Nanobody substitutions against a calycin-like protein

The target is a calycin-like protein from Petromyces alliaceus.

Target sequence: MAHPAEIQLSNLSGSWLMDKTKSDDLDAVLKLQGIGWLMRKTINASSVTLNFTQSEELDSSTNELVQCVTMQQALVGGIKGAPQKTSLNWTDSRYNDPVFGSGTVRSCFVKGVKTSSGKVQPDLINTVELKGERGPGDEKFLAQGVVVDTRIETTEQYLGKAFLQGFLQSTDYGWATEQLWALEEVDGNVCLTRKIVVTKGGSTEVARLVYRYAS

Starting nanobody, the binder, numbered sequentially along its chain: QVQLQESGGGLVQAGGSLRLSCAASERTISTYDMGWFRQAPGREREFLAQISWDGDSTYYAESVKDRTTISRDNAKNTVYLEMNNLNADDTGIYFCAALALSSLGLPAVKVYWGQGTQVTVSS

The two are predicted to dock like this:
């Protein structure tokens, strides 16, 4: 059954399956992040599921409610990552990940701006000072406008949370990654997309992943 | 980085049972899926069993699922494999593996292998 129109980036809860036929090859990005050849082949051969839960939680340091997202990835055959919760307030928190090591992560919703072509473009938070450098074309890659769900009126409230921007810096391995999530039409269907830019030592790799709603 | 050491191998008679242990050190296994694999001489390493980090899910290779049990004890930082009704085809080196999938960034898997323990099934 086709997914109902009520799914928005502000309410992603559910399961999403990577569409490998519409997604970029992850090999170069994973290699830059230090992932070995055998494991890259395992990922490329497997189905990837994302499970999201969105919540509001009290931030003890500010005594304010903060939107949070919890993400868990799984591969065919039952490999599951531990759930990872992130506050959507653009504040650094620490991560300690068995694959990617230690570092910092920050995320938040980013508003969309309608362009003259009718696409919606992210008003990205500038991360250049955090990264120390940018590779060629990564601003253009992340900032490209998208066709949002045409069944939904693009009100100011909708556009205010049209994108989710994440920024991760590795303490252990020296890479940084910037990610942008959107709900956009891909070949006539509303899909969750994830644009990824990884930089390390002057090198940059990018990928765009497409996920379909599964349940 | 997590380090894994298998034990419990050796000579087993056909029709007998096998119980292997895998002790982890340097890191707790509470955030890793754990698996068991084996490798006979001249063959590729074969998946046997996997258990999720929280213990809620187990997966078995079809060829062994009727006679194999994987379990874990996170408090002891140990994972176990039990296999019954052994035959000569079960001879090989058995490896424990810590399987990490990140939920944070891109889907990436890292495998930390144990040293292996020899199991020989006599006919």
């Amino acid at each position: 059954m086709a997914h109902p129109a009520e799914i928005q980036l502000s309410n992603l809860s559910g399961s999403w399956l990577m569409d490998k036929t519409k997604s970029d090859d992850l090999d170069a990005v994973l290699k830059l992040q230090g992932i070995g050849w055998l494991m890259r082949k395992t990922i490329n051969a497997s189905s990837v599921t994302l499970n999201f839960t969105q919540s509001e939680e009290l931030d003890s340091s500010t005594n304010e409610l903060v939107q949070c997202v919890t993400m868990q990835q799984a591969l065919v055959g039952g490999i599951k990552g531990a759930p990872q919760k992130t506050s959507l307030n653009w504040t650094d928190s620490r991560y300690n990940d068995p694959v990617f090591g230690s570092g910092t992560v920050r995320s938040c919703f980013v508003k969309g701006v309608k362009t003259s072509s009718g696409k919606v473009q992210p008003d990205l938070i500038n991360t250049v000072e955090l990264k120390g450098e940018r590779g060629p074309g990564d601003e253009k890659f992340l900032a490209q406008g998208v066709v949002v769900d045409t069944r939904i009126e693009t009100t100011e409230q909708y556009l205010g949370k049209a994108f989710l921007q994440g920024f991760l810096q590795s303490t252990d391995y020296g890479w940084a990654t910037e990610q942008l999530w959107a709900l956009e039409e891909v070949d006539g269907n509303v899909c969750l997309t994830r644009k990824i830019v990884v930089t390390k030592g002057g090198s940059t790799e990018v990928a765009r992943l497409v996920y379909r709603y599964a349940s | 980085q997590v380090q894994l050491q298998e034990s419990g191998g050796g000579l087993v008679q056909a029709g007998g049972s096998l119980r292997l242990s895998c002790a982890a050190s340097e890191r707790t296994i509470s955030t890793y899926d754990m698996g068991w694999f084996r490798q006979a001489p001249g063959r590729e390493r074969e998946f046997l069993a996997q258990i999720s980090w929280d213990g809620d899910s187990t997966y078995y290779a079809e060829s062994v699922k009727d006679r194999t049990t994987i379990s874990r004890d996170n408090a002891k930082n140990t994972v176990y494999l039990e296999m019954n009704n052994l035959n000569a085809d079960d001879t090989g080196i058995y490896f424990c593996a810590a399987l990490a999938l990140s939920s944070l960034g891109l889907p990436a898997v890292k495998v930390y292998w144990g040293q292996g323990t020899q199991v020989t099934v006599s006919s």

All structures and binding changes here are computed predictions, and none has been confirmed by measurement.

Problem. The binder's Ser102, in CDR3, hydrogen-bonds to target Asp97, bonds through its backbone to Gln73, and rests against Val99 and Phe100. Does Ser102Ala hurt binding?

Solution. No, predicted binding is essentially unchanged. Alanine loses the bond to target Asp97 but keeps the other contacts. The binder's Ser103 now bonds to Asp97, which may compensate. We keep the starting design.

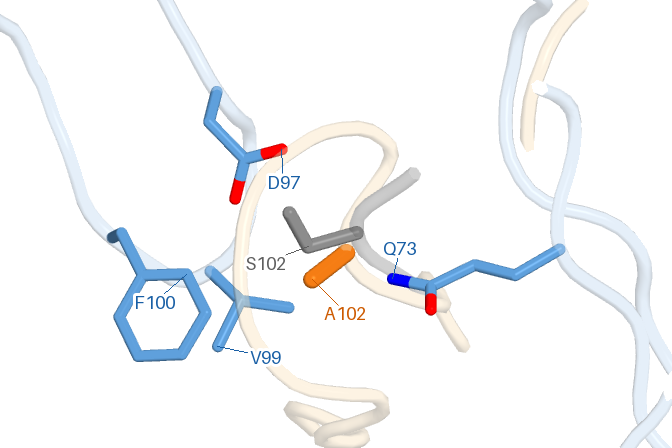
Ser102Ala beside target Gln73, Asp97, Val99 and Phe100, with the old side chain gray, the new one orange and target residues blue. The close-ups each come from a single predicted structure, whose polar contacts are dashed; the discussion ignores those that don't recur across predictions.

Problem. The binder's Asp33, in CDR1, lies against target Ile79, and its Lys110, in CDR3, against Val99. After Asp33Ala/Lys110His, does binding go down?

Solution. No, it is predicted to go up. Ala33 only grazes the target, His110 settles against target Met39, and the binder's Arg27 and Thr31 gain contacts. Removing charges from beside hydrophobic side chains may help, though we cannot credit either substitution alone. Both are carried forward in the best design so far.

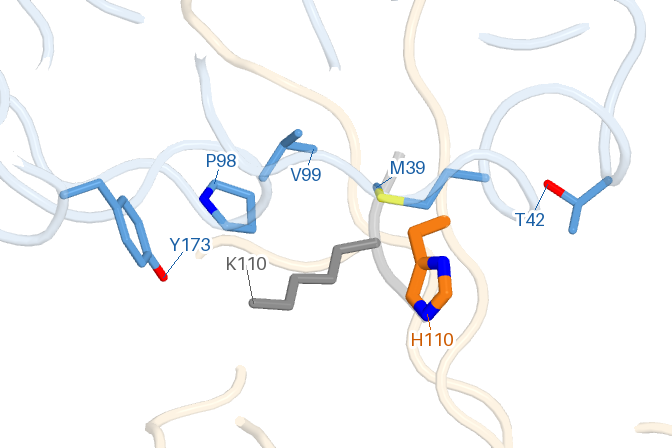
Lys110His with target Met39, Thr42, Pro98 and Val99.

Problem. The binder's Ser103, in CDR3, now touches target Gln84 and hydrogen-bonds to Asp97 through both side chain and backbone. If the binder carried Ser103Asp, would binding get stronger?

Solution. No, it is predicted to weaken greatly, and no reliable bound structure emerges. A larger, negatively charged side chain probably fits poorly beside target Asp97, itself negative. We keep serine.

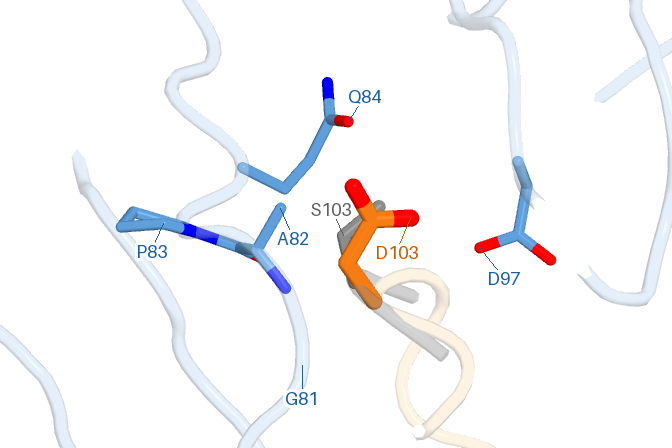
Ser103Asp with target Ala82, Pro83, Gln84 and Asp97.

Problem. The binder's Gln50, in CDR2, touches target Ile79, while Ser103 bonds to Asp97. What happens to affinity with Gln50Ile/Ser103Asn?

Solution. Predicted affinity falls sharply. Ile50 still touches target Ile79. Asn103 meets Ala82 and keeps the backbone bond to Asp97, but the side-chain bond is gone. Since asparagine is neutral, size may matter at 103 as well as charge, although Ile50 could share the blame. We take neither.

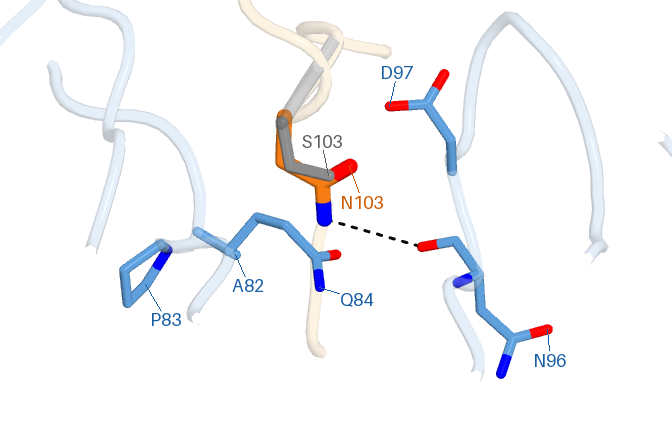
Ser103Asn with target Ala82, Gln84 and Asp97.

Problem. The binder's Ser57, in CDR2, brushes target Gly78 and Ile79, and its Pro107, in CDR3, sits against Met18 and Leu26. Does Ser57Arg/Pro107Phe hurt binding?

Solution. Yes, predicted binding suffers. Phe107 keeps target Met18, reaches Val48, Gln73 and Tyr211, and leaves Leu26. Arg57 touches Gly78 but brings its positive charge close to target Lys80. That repulsion, or the loss of proline's stiffness, could outweigh the added packing. The pair is dropped.

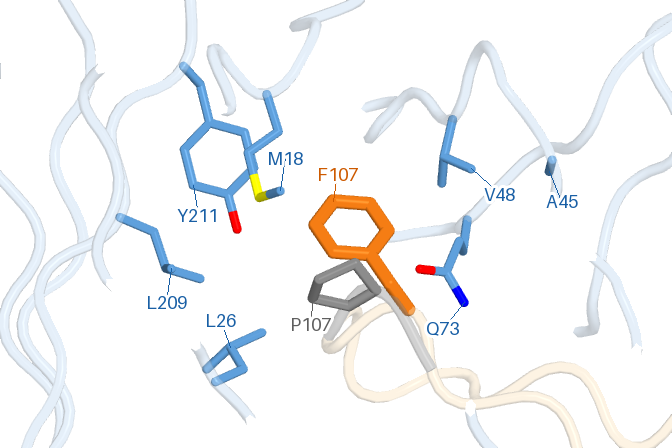
Pro107Phe with target Met18, Leu26, Val48, Gln73 and Tyr211.

Problem. The binder's Arg27, in CDR1, hydrogen-bonds to target Asn96. After Arg27His, does binding go down?

Solution. Yes, in the prediction it does. His27 makes no lasting contact with the target, presumably because it lacks arginine's reach. Arginine stays.

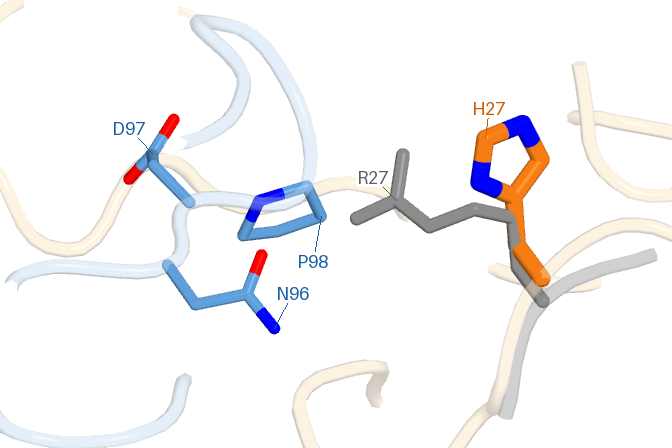
Arg27His with target Asn96, Asp97 and Pro98.

Problem. Return to the binder's Ser102, bonded to target Gln73 and Asp97 and lying against Val99 and Phe100. Would Ser102Gln make binding stronger?

Solution. No, it is predicted to become much weaker, and the binder cannot be placed with confidence. Glutamine can hydrogen-bond, yet alanine, which has no side-chain bond to offer, was tolerated. This suggests that small size is what counts here. We keep serine.

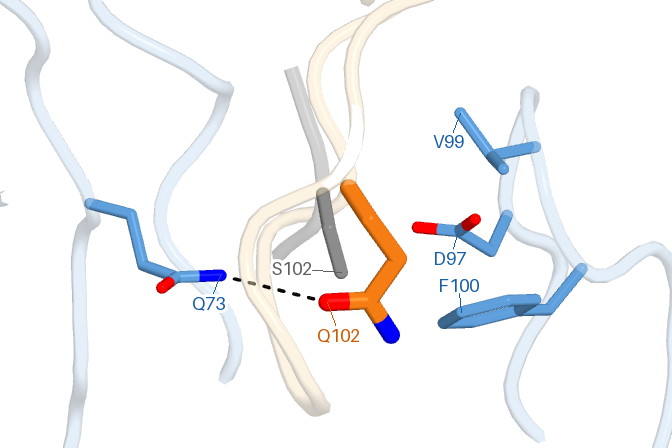
Ser102Gln with target Gln73, Asp97, Val99 and Phe100.

Problem. The binder's Ser102 has those same partners, and its Val109, also in CDR3, rests on target Leu75. What happens to affinity with Ser102Tyr/Val109Trp?

Solution. Predicted affinity drops steeply, with no dependable model of the complex. Tyrosine may overfill the space at 102, as glutamine seemed to. This step cannot tell us whether Trp109 alone would be tolerated. Neither is retained.

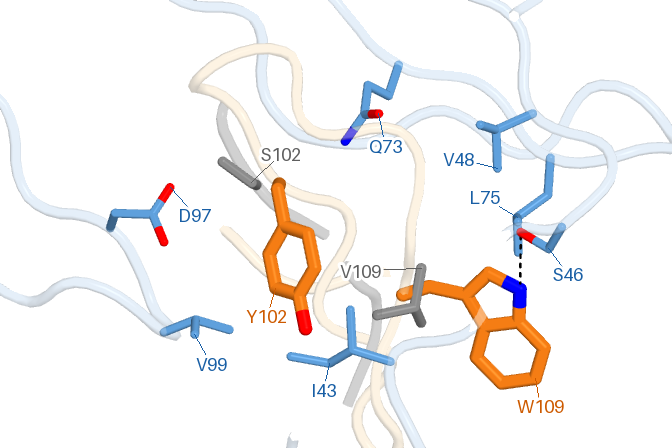
Ser102Tyr/Val109Trp with target Ile43, Gln73, Leu75, Asp97 and Val99.

Problem. The binder's Ser52, in CDR2, lies against target Lys80, and Ser103 touches Gln84 and bonds to Asp97. Does Ser52Tyr/Ser103Gln hurt binding?

Solution. Yes, predicted binding is much worse, and there is no trustworthy structure to inspect. Both side chains grow, so either could crowd the target. The result fits the earlier trouble with longer polar side chains at 103. Both serines remain.

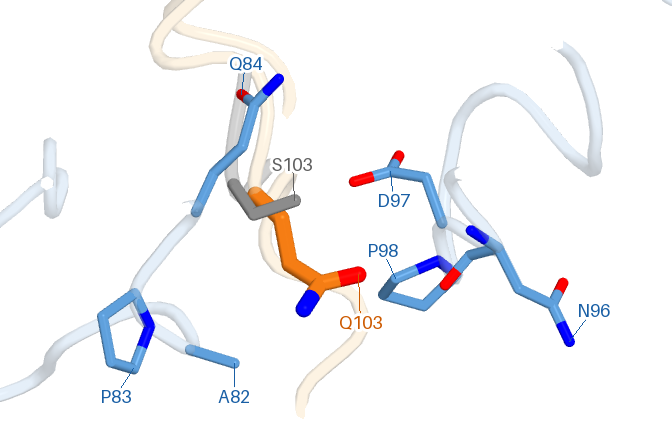
Ser103Gln with target Ala82, Gln84, Asn96 and Asp97.

Problem. The binder's Leu106, in CDR3, presses against target Phe100 and Arg194, and its backbone bonds to Gln73. After Leu106Asn, does binding go down?

Solution. Yes, predicted binding declines. Asn106 hydrogen-bonds to target Gln33 and touches Ile196, giving up leucine's contacts. An amide is costly to pull out of water, and the new bond probably does not repay the lost hydrophobic packing. Leucine stays.

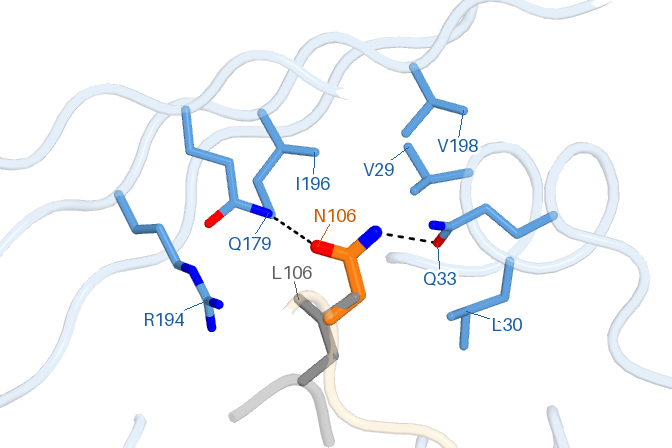
Leu106Asn with target Leu30, Gln33, Arg194 and Ile196.

Problem. The binder's Leu104, in CDR3, nestles among target Tyr95, Asp97, Phe100 and Leu168, with a backbone bond to Arg194. Would Leu104Phe make binding stronger?

Solution. No, it is predicted to weaken instead. Phe104 keeps target Leu168 but shifts toward Gln84 and Val105, losing the aromatic neighbors and the bond to Arg194. Both side chains are hydrophobic, so shape is the likely difference: branched leucine seems to fit where a flat ring does not. We keep leucine.

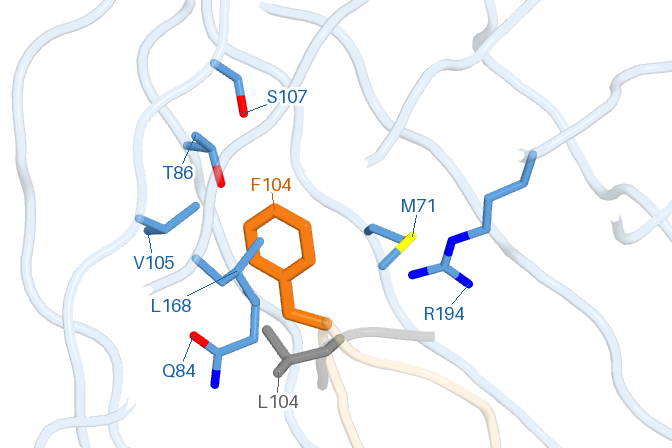
Leu104Phe with target Gln84, Val105, Leu168 and Arg194.

Problem. The binder's Ala108, in CDR3, touches target Leu30. What happens to affinity with Ala108Gly?

Solution. Predicted affinity rises. Gly108 only skims target Ile43, Val48 and Gln73, and some contacts elsewhere are lost, so the contacts do not explain the gain. Perhaps glycine lets the loop turn with less strain. Gly108 joins the best design so far.

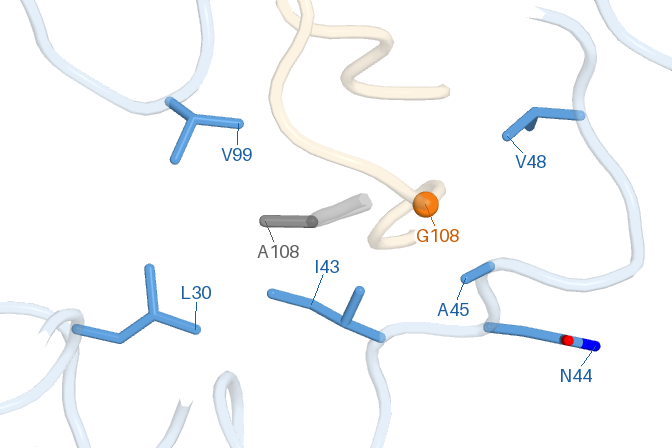
Ala108Gly with target Leu30, Ile43, Asn44 and Val48.

Problem. The binder's Ser103 now touches target Pro83 and Gln84 and still hydrogen-bonds to Asp97. Does Ser103Pro hurt binding?

Solution. No, it is predicted to help. Pro103 gives up target Asp97, lies against Met71 and Gln72, and bonds through its backbone to Arg194, while the binder's Leu104 and Gly105 lose their bonds to that arginine. Unlike aspartate, asparagine and glutamine, proline folds back into a compact nonpolar ring, which may suit the space and steady the loop. Serine's bonds were evidently replaceable. Pro103 is carried forward.

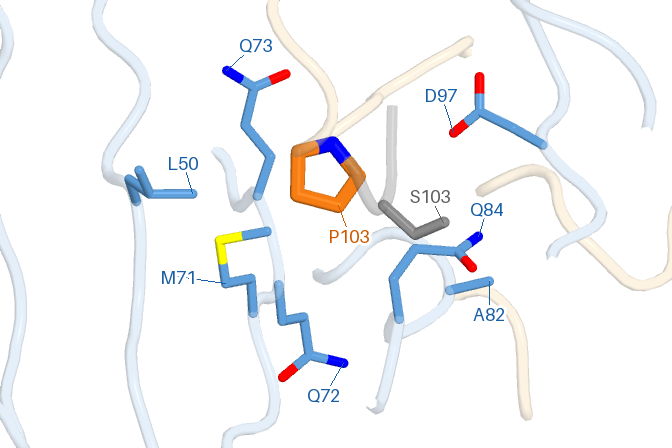
Ser103Pro with target Met71, Gln72, Gln84 and Asp97.

Problem. In CDR3, the binder's Leu101 covers target Gln73, Ala74, Leu75 and Gly81, and Pro107 meets Met18, Leu26 and Ile43. After Leu101Pro/Pro107Met, does binding go down?

Solution. Yes, predicted binding falls a long way, leaving no convincing bound arrangement. Proline at 101 shortens a well-packed side chain and restricts the backbone, while methionine at 107 lifts such a restriction. Either could distort the loop. We take neither.

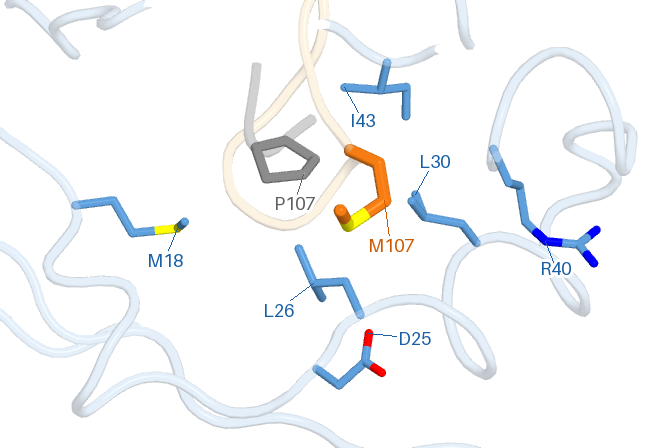
Pro107Met, with the variant laid onto the earlier design's pose, near target Met18, Leu26 and Ile43.

Problem. The binder's Gln50 still rests on target Ile79. Would Gln50His make binding stronger?

Solution. No, predicted binding stays about the same. His50 keeps target Ile79 and adds Leu75. Exchanging one medium-sized polar side chain for another seems to matter little here, despite the added contact. Glutamine stays.

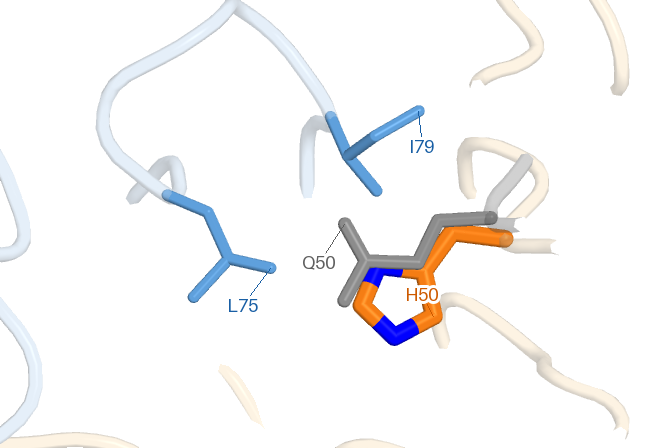
Gln50His with target Leu75 and Ile79.

Problem. The binder's Tyr32, in CDR1, rests on target Pro98 and hydrogen-bonds to its backbone, and Ser52 does likewise with Lys80. What happens to affinity with Tyr32His/Ser52Phe?

Solution. Predicted affinity falls heavily, and the binder's placement becomes uncertain. Histidine may be too short to reach target Pro98, and phenylalanine brings bulk without serine's hydroxyl. Both aromatic substitutions at 52 fared badly, but each came with another change, so crowding there is only a suspicion. The pair is dropped.

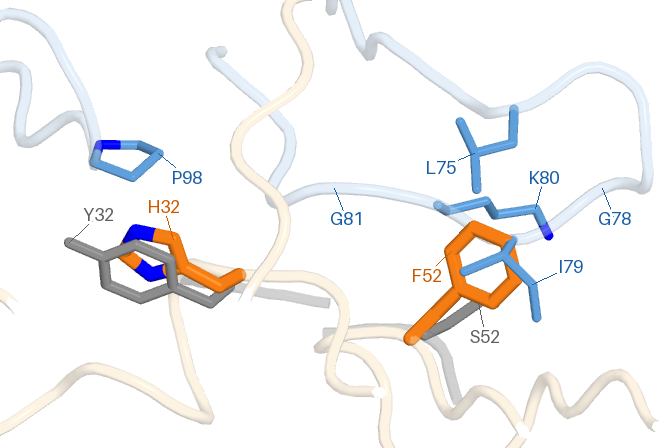
Tyr32His/Ser52Phe, with the variant laid onto the earlier design's pose, near target Ile79, Lys80, Gly81 and Pro98.

The best design overall carries Asp33Ala/Ser103Pro/Ala108Gly/Lys110His. It is predicted to bind far better than the starting nanobody, with a confidently modelled interface.

Final sequence: QVQLQESGGGLVQAGGSLRLSCAASERTISTYAMGWFRQAPGREREFLAQISWDGDSTYYAESVKDRTTISRDNAKNTVYLEMNNLNADDTGIYFCAALALSPLGLPGVHVYWGQGTQVTVSS

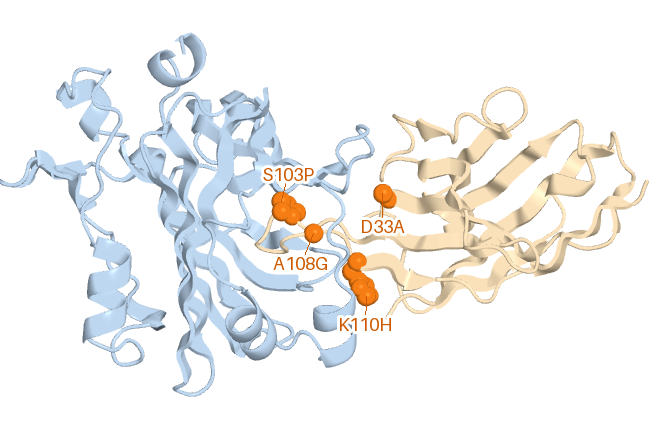
The whole final complex, with the target pale blue, the binder pale orange and side chains that differ from the start as orange spheres.

What, then, does this target want? The predictions favor a binder whose CDR3 carries the interface with closely fitted, mostly nonpolar side chains. In the final model, the binder's Leu101 covers target Gln73 to Leu75, Leu104 sits among Tyr95, Phe100 and Leu168, Leu106 meets Ile43 and Val99, and Pro107 meets Met18 and Leu26. Between them, the predictions favor a small residue at 102, serine or alanine, proline at 103 and glycine at 108. Backbone bonds from binder positions 103, 106 and 109 reach target Arg194, Gln73 and Asn44, respectively.

Around that loop, the binder's Tyr32 holds target Pro98, Ser52 and Trp53 hold the loop around Lys80, and His110 touches Met39 and bonds to Thr42. His110 is favored together with Ala33, position 50 accepts glutamine or histidine, and arginine was preferred to histidine at 27, though it is not among the final contacts.

The predictions argue against bulk at binder position 102, acidic or amide side chains at 103, phenylalanine at 104 and asparagine at 106. More tentatively, since these changes came only in pairs, they discourage aromatic rings at 52, replacing Tyr32, Leu101 or Pro107, and placing positive charge near target Lys80.